# Mutating a nanobody against a Nocardia DUF6959 family protein

Target, a DUF6959 family protein from Nocardia (possibly one domain of it): MKFDAEIIGTEGDYSLVAWEGRRFPGLLVQGDSLSILLDTLEESISELREGNVDDGMFALEAALAAVRSMIGSYERLMAYSGHPLPYAPRGNG

Starting nanobody, numbered sequentially along the chain: QVQLVETGGGLVQAGGSLRLSCAASGNIDRFSILGWYRQAPGKQRELVAAIMGDDVIYYADSVQGRFTISRDNAKNAVYLQMNSLTPEDTAVYFCNAKVRRPFGRSGLQKYWGQGTQVTVSS

Here is the predicted structure of the unmutated complex.
């Protein structure tokens, strides 16, 4: 089954995509970007299991930074295109 | 393949400064994790500072505020500026890179430099 999708905007490696049947646009993430994210998380777990706490924590922070980058791009693209977020914005903590 | 070469070590008096350089050959991208480790005699190697991309940065508590990691993408190099040195900073310092593996391989490949000696006298 095929249906049309619309690229609403792009920021760096991320594109905001809308398609029929979804209320909110989604973020298109390339498969190699997902693969690297997984490798970084697995490096974190491996280092922690070996007792290398600082190494493991840094890999975890690096993976978290990548996810925060994805969320940041999603939110900027949603705002630019006039779409409300499908979740509550994270607090200013 | 990646090769790492450290320079800039030496002898310095307490309170002094040194700048370590790590020149990388081979492909390092924005997802690569670059770091400086140190190992004092009789101790385990410890992570001192790490960087991914240009702005995801870590420092060990013992060096926070005194050391600065940075990278130069054009020169394919990583630096460690070490200020306010104390004898407890005496160690062999190693550059490390964790790099995505070639096509079709999972996990990060780890590369180490040969190390450079830093000695801080009282």
């Amino acid at each position: 089954m095929k249906f049309d999708a619309e690229i609403i905007g792009t920021e760096g490696d991320y594109s905001l995509v809308a398609w029929e049947g979804r209320r909110f646009p989604g973020l298109l993430v390339q498969g190699d970007s997902l693969s690297i994210l997984l490798d970084t998380l697995e490096e974190s777990i491996s280092e922690l299991r070996e007792g290398n706490v600082d190494d493991g924590m840094f890999a975890l922070e690096a993976a978290l930074a990548a996810v925060r980058s994805m969320i940041g791009s999603y939110e900027r693209l949603m705002a630019y295109s006039g779409h409300p977020l499908p979740y509550a914005p994270r607090g200013n903590g | 393949q990646v090769q790492l070469v450290e320079t800039g070590g030496g002898l310095v008096q307490a309170g002094g400064s040194l700048r370590l350089s790590c020149a990388a050959s081979g492909n390092i991208d924005r997802f690569s994790i670059l770091g400086w480790y140190r190992q004092a005699p009789g101790k385990q190697r410890e992570l001192v500072a790490a960087i991914m991309g240009d702005d995801v940065i870590y420092y060990a508590d013992s060096v926070q505020g005194r050391f600065t990691i940075s990278r130069d993408n054009a020169k394919n190099a990583v630096y460690l500026q070490m200020n306010s040195l104390t004898p407890e900073d005496t160690a062999v310092y190693f550059c490390n890179a964790k790099v995505r593996r070639p096509f079709g391989r999972s996990g990060l490949q780890k590369y180490w430099g040969q190390g450079t000696q830093v000695t801080v006298s009282s």

All structures and binding outcomes here come from computation, and none is a measurement.

## 1. L108A

The thing to know about L108A is that it greatly weakens the predicted interaction with the target. In the starting design, which is the first template, Leu108 of CDR3 rests against the target's helical residues Asp39 and Glu43. The mutant has no reliable modelled pose, so its contacts are unknown. Alanine is probably too short to cover that stretch of helix. The template stays.

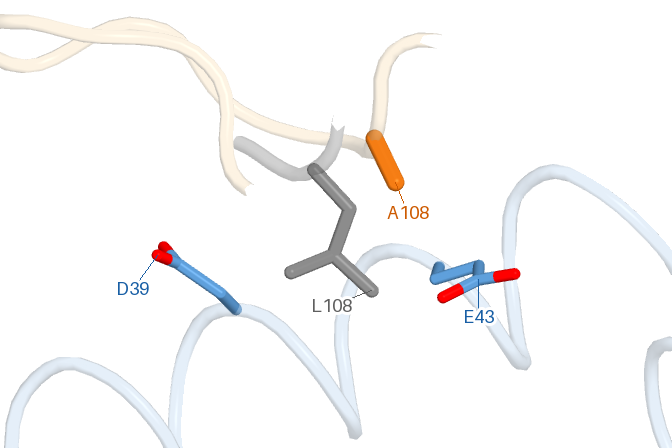
L108A beside target Asp39 and Glu43, with the old side chain in gray, the new one in orange and target residues in blue. Dashes in these pictures mark polar contacts in a single prediction; the text counts only contacts that most of the models share.

## 2. R30H

After R30H, the predicted interface is less stable. Arg30 in CDR1 forms a salt bridge with Asp13 in a target loop, whereas the histidine mutant cannot be placed with confidence. Histidine is shorter and mostly uncharged at neutral pH, so it is likely a poor partner for that carboxylate. Arg30 is kept.

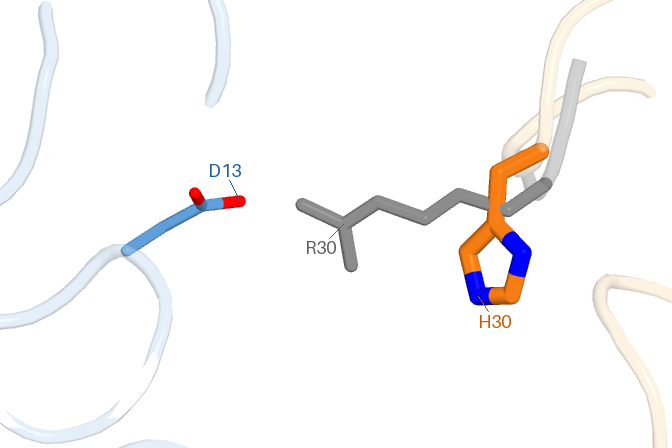
R30H with target Asp13.

## 3. L108F

Carrying L108F, the binder improves on the template in predicted binding. Phenylalanine lies against target Asp39 and Glu43, as leucine did, and the binder's Arg100 gains a salt bridge to Asp39. The ring may cover the carbon portions of these acidic side chains more fully, which would fit the loss seen with alanine. This mutant becomes the template.

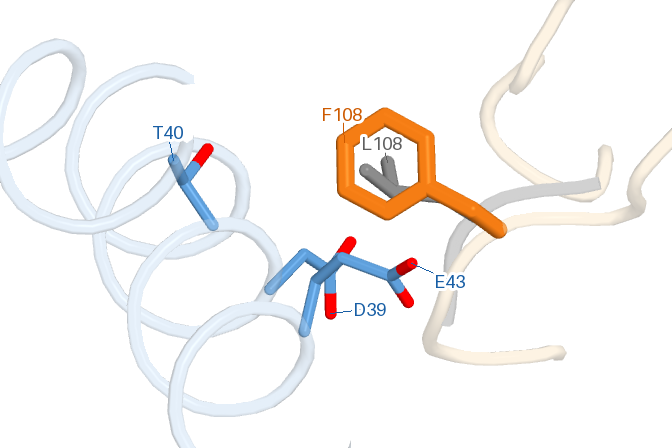
L108F with target Asp39, Thr40 and Glu43.

## 4. K98R

Set against the template, the K98R mutant shows inferior computed binding. Lys98 in CDR3 pairs with the target's Glu43, Glu47 and Asp55. Arginine keeps these salt bridges and adds packing against Glu47 and Asp55, but the binder's Lys110 loses its bridge to Glu43. The bulkier guanidinium group may disturb how the binder's positive charges share this acidic patch. Lys98 stays.

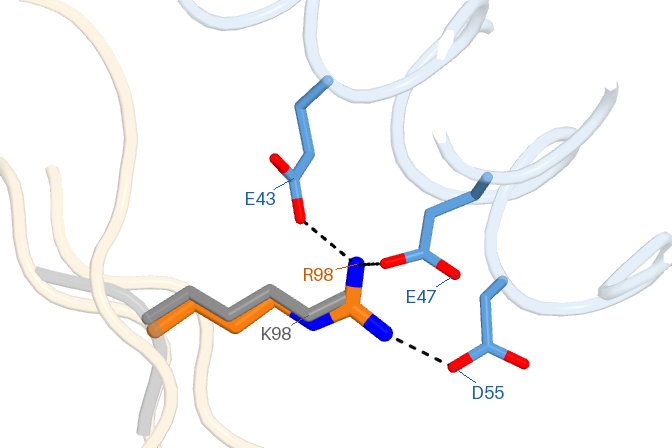
K98R with target Glu43, Glu47 and Asp55.

## 5. M52Y/F108L

In the prediction, M52Y/F108L appears to boost binding. In the template, Met52 of CDR2 packs only against target Phe58, while tyrosine extends along the helix to Ala62 and Ala65 too. Leu108 keeps the contacts with target Asp39 and Glu43, though the bridge from binder Arg100 to Asp39 goes. The binder's Ile33 picks up target Ala59, and its Val56 shifts from target Ala62 to Glu61.

Because F108L restores the original residue, this mutant differs from the start by M52Y alone, so its advantage over the start belongs to the tyrosine. A broad ring plausibly suits the shallow surface left by the target's alanines. The effect of the reversion itself is not isolated. This is the new template.

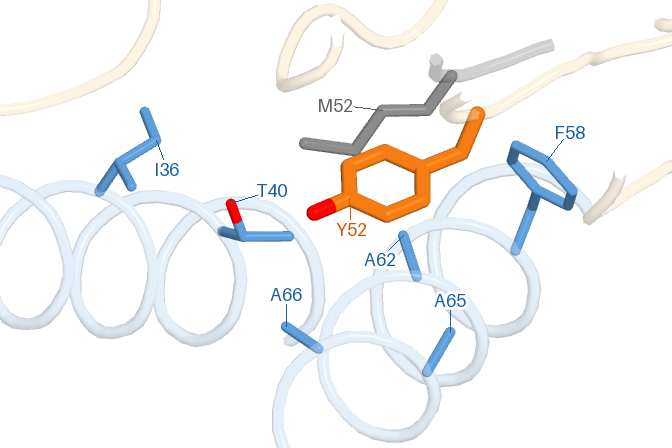
M52Y with target residues including Phe58, Ala62, Ala65 and Ala66.

## 6. Y52V

Applied to this binder, Y52V is predicted to be highly detrimental to binding. Valine still meets target Phe58 and Ala62 but falls short of Ala65. The binder's Val56 moves onto Ala65 and gives up target Glu61. Being hydrophobic seems insufficient at position 52, where the reach and flat face of the ring probably matter. Tyr52 is retained.

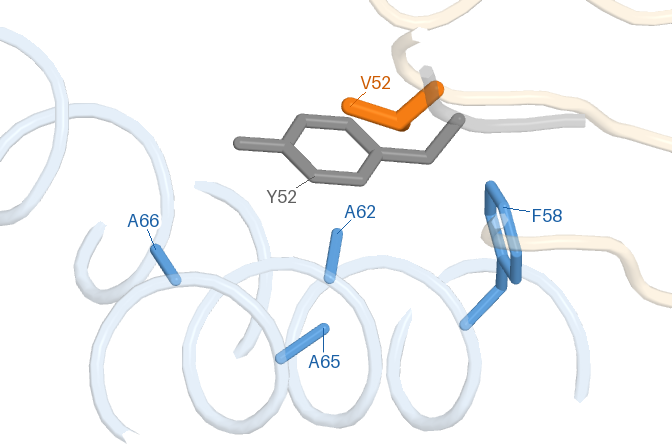
Y52V with target Phe58, Ala62, Ala65 and Ala66.

## 7. R101G

R101G strengthens the predicted interaction with the target. Neither arginine nor glycine makes a persistent target contact from this CDR3 position, so the contacts do not explain the gain. Glycine might let the loop settle more comfortably, but that is conjecture. The template now carries M52Y/R101G.

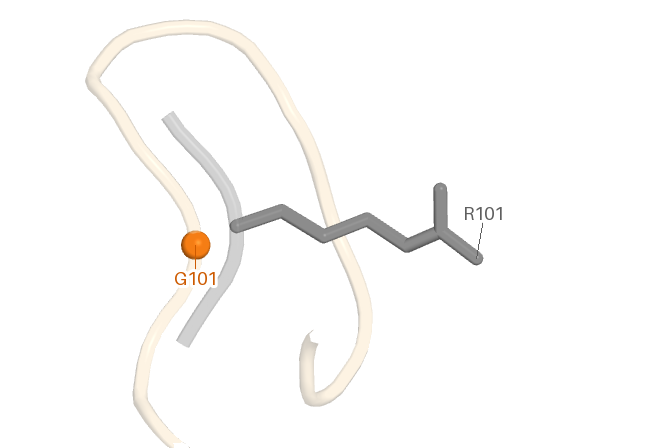
R101G, with no target residue near enough to be drawn.

## 8. G107D

The modelled interface after G107D is less stable. Gly107 in CDR3 makes a backbone hydrogen bond to target Asp39, and aspartate loses it, only grazing that residue. Charge repulsion could contribute, but any side chain may interfere with the backbone's close approach. Gly107 stays.

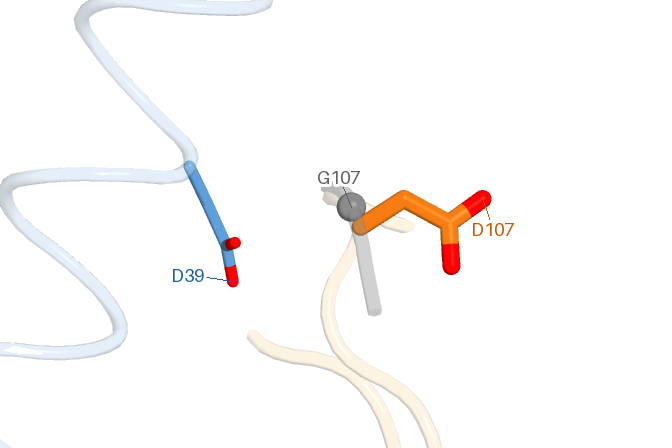
G107D with target Asp39.

## 9. G107R

With G107R, predicted binding is impaired relative to the template. The backbone hydrogen bond to target Asp39 disappears again, and arginine merely brushes Asp39 and the target's Ser46. Since both charges fare worse, the likelier requirement is glycine's small size or backbone freedom. The template is unchanged.

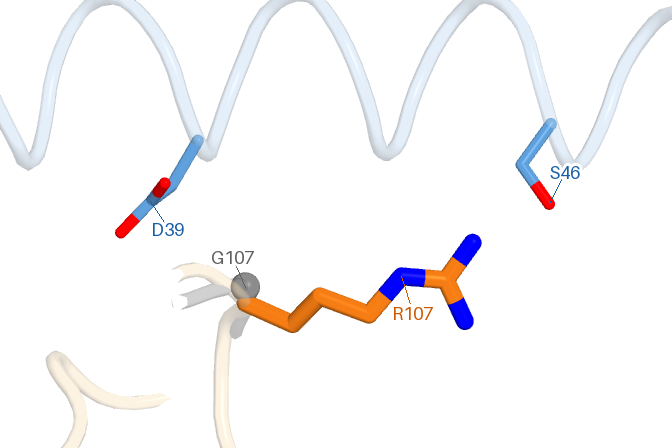
G107R with target Asp39 and Ser46.

## 10. S106K

The computed binding of the S106K mutant is indistinguishable from the template's. Ser106 in CDR3 has only a glancing contact with target Asp39, and lysine has an equally faint one with target Glu42. No salt bridge forms, which suggests that a positive charge gains little from simply being near an acidic surface. The mutation is not adopted.

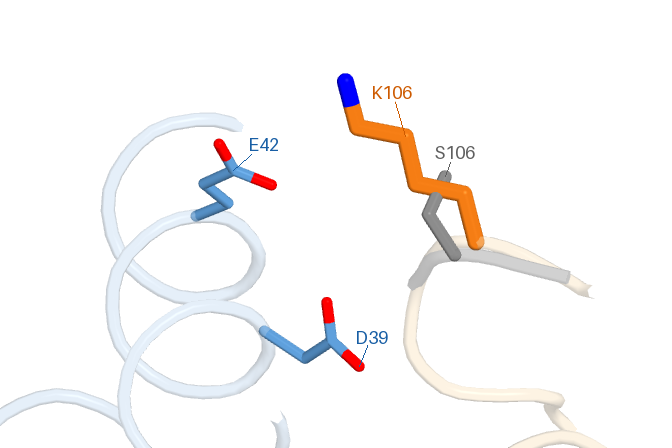
S106K with target Asp39 and Glu42.

## 11. R100Y

According to the model, R100Y appears to compromise binding severely. In the current template, Arg100 of CDR3 both packs against target Ile36 and forms a salt bridge with target Asp32. Tyrosine preserves the packing but cannot supply the charge, and new packing between framework Tyr37 and target Asp55 does not compensate. The ion pair is probably much of this arginine's value. Arg100 is kept.

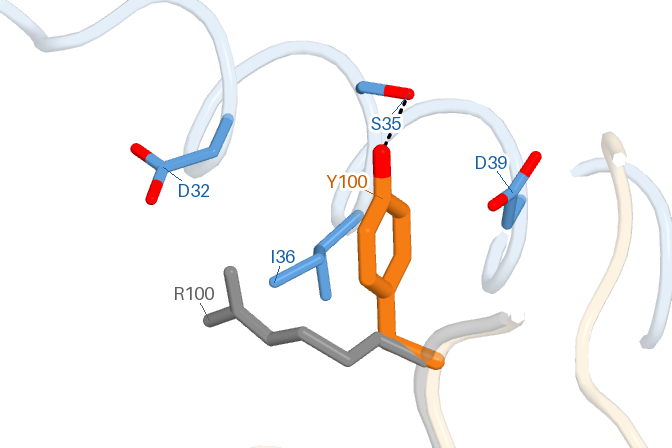
R100Y with target Asp32, Ser35, Ile36 and Asp39.

## 12. S106R

S106R is predicted to be neutral for binding. Arginine trades serine's marginal contact with target Asp39 for a marginal one with target Leu38. Together with the lysine result, this suggests that position 106 lies at the rim, where long side chains fit but contribute little. Ser106 remains.

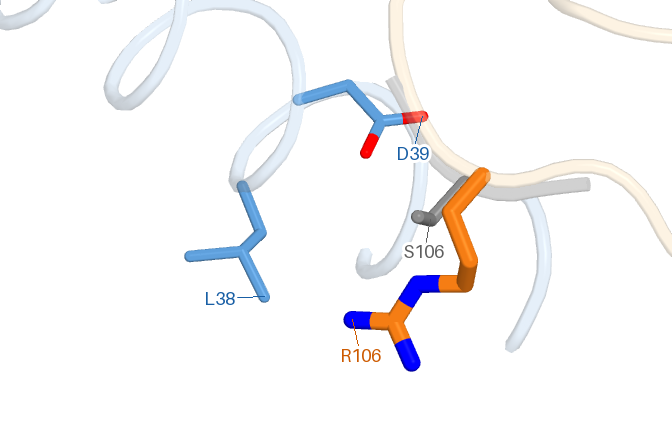
S106R with target Leu38 and Asp39.

## 13. I33L

I33L leaves the predicted interaction with the target essentially as it was. Ile33 in CDR1 sits against the target's hydrophobic Phe58, Ala59 and Ala62. Leucine holds Phe58 and Ala59 but not Ala62, and the binder's Val56 comes away from Phe58. An aliphatic side chain of the same size seems to serve about equally well despite these shifts. The template keeps Ile33.

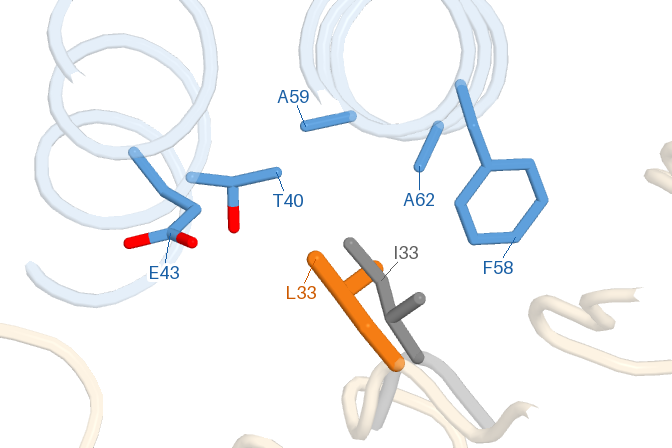
I33L with target Thr40, Glu43, Phe58, Ala59 and Ala62.

## 14. I33R

Following I33R, the interface is predicted to be far less stable. Arginine packs against target Phe58 and Ala62, loses Ala59 and reaches Glu43 for a salt bridge. The binder's Leu108 also gains a backbone hydrogen bond to target Asp39. However, binder Arg30 loses target Asp13, binder Phe31 loses target Ile36, and binder Tyr52 loses target Phe58. A long, charged side chain in this hydrophobic site seems to unseat its neighbors, at a cost the new polar contacts do not repay. The template stands.

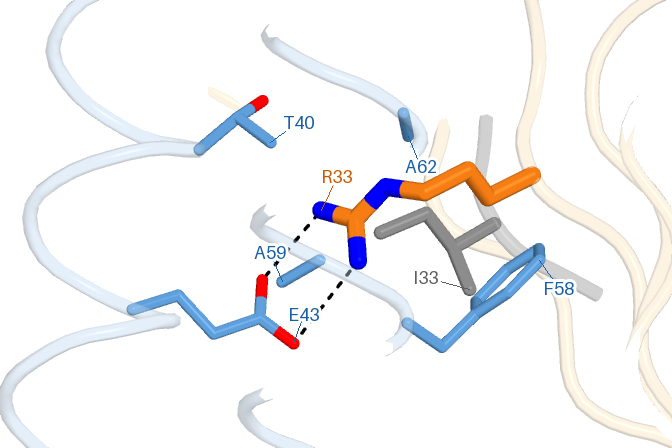
I33R with target Thr40, Glu43, Phe58, Ala59 and Ala62.

## 15. R30L/I33F

Carrying R30L/I33F, the binder is badly impaired in predicted binding. No dependable pose emerges for comparison with the template's contacts. Leucine cannot replace Arg30's salt bridge to target Asp13, and phenylalanine may be too large for Ile33's place against target Phe58, Ala59 and Ala62. Neither mutation is tested alone, so the loss cannot be divided between them. Both are dropped.

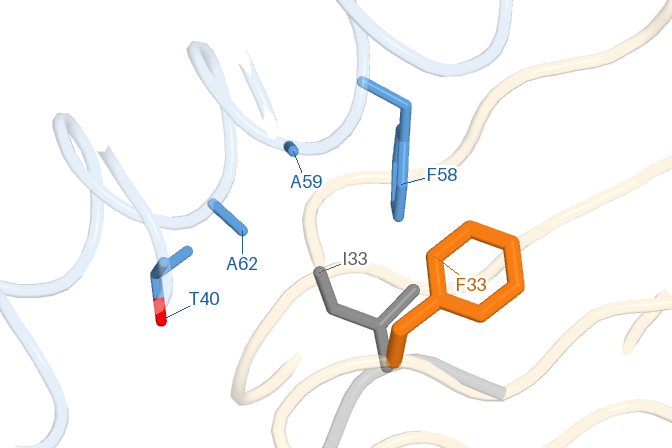
I33F, laid onto the earlier design's pose, with target Thr40, Phe58, Ala59 and Ala62.

## 16. I57V/G107V

Compared with the template, the I57V/G107V mutant has far inferior predicted binding. Position 57 in CDR2 only skims target Phe58 with either residue. Val107 lacks glycine's backbone hydrogen bond to target Asp39, and the binder's Val56 loses target Glu61. The earlier mutants at 107 make G107V the likelier cause, although this pair does not isolate it. Neither mutation is carried forward.

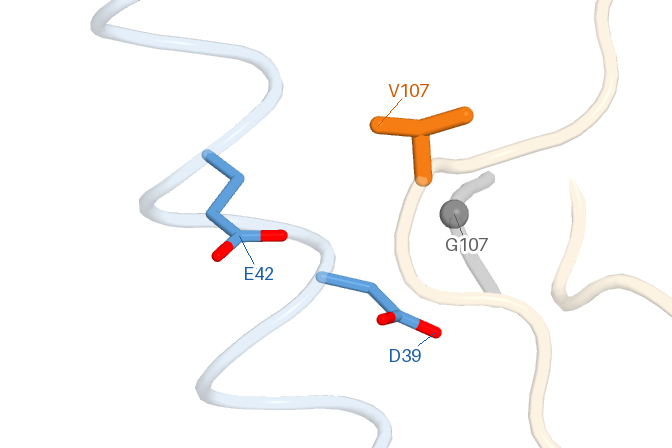
G107V with target Asp39 and Glu42.

## The resulting design

The best design is mutant 7, which carries M52Y/R101G. It has a confidently modelled interface and is predicted to bind far better than the start.

Final sequence: QVQLVETGGGLVQAGGSLRLSCAASGNIDRFSILGWYRQAPGKQRELVAAIYGDDVIYYADSVQGRFTISRDNAKNAVYLQMNSLTPEDTAVYFCNAKVRGPFGRSGLQKYWGQGTQVTVSS

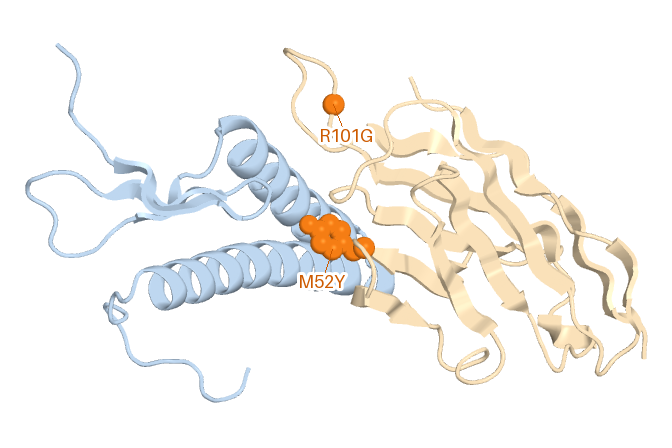
The final complex, with the target in pale blue, the binder in pale orange and the side chains that differ from the start as orange spheres.

## What the predictions favor

The target offers a largely helical surface that combines a hydrophobic patch with many acidic residues. On the patch formed by its Phe58, Ala59, Ala62 and Ala65, the predictions favor a broad tyrosine at binder position 52 and isoleucine or leucine at 33. The binder's Ala50, Val56 and Tyr58 also surround Phe58, while its Phe31 covers target Ile36 and its Tyr37, Leu47 and Tyr58 engage the target's Asp54/Asp55 pair. These supporting residues are not varied here.

The acidic residues call for well-placed positive charges: binder Arg30 at target Asp13, Arg100 at target Asp32, and Lys98 and Lys110 at target Glu43 and Glu47. Along the helix bearing target Asp39 and Glu43, the predictions favor glycine at binder 107 for its backbone hydrogen bond and a large hydrophobe, leucine or phenylalanine, at 108. Glycine is also preferred to arginine at 101, for reasons the contacts leave open.

The changes to avoid are shrinking 52 or 108, adding a side chain at 107, removing the charge at 30 or 100, and putting arginine at 33 or 98. Extra positive charge at the rim position 106 brings no predicted benefit.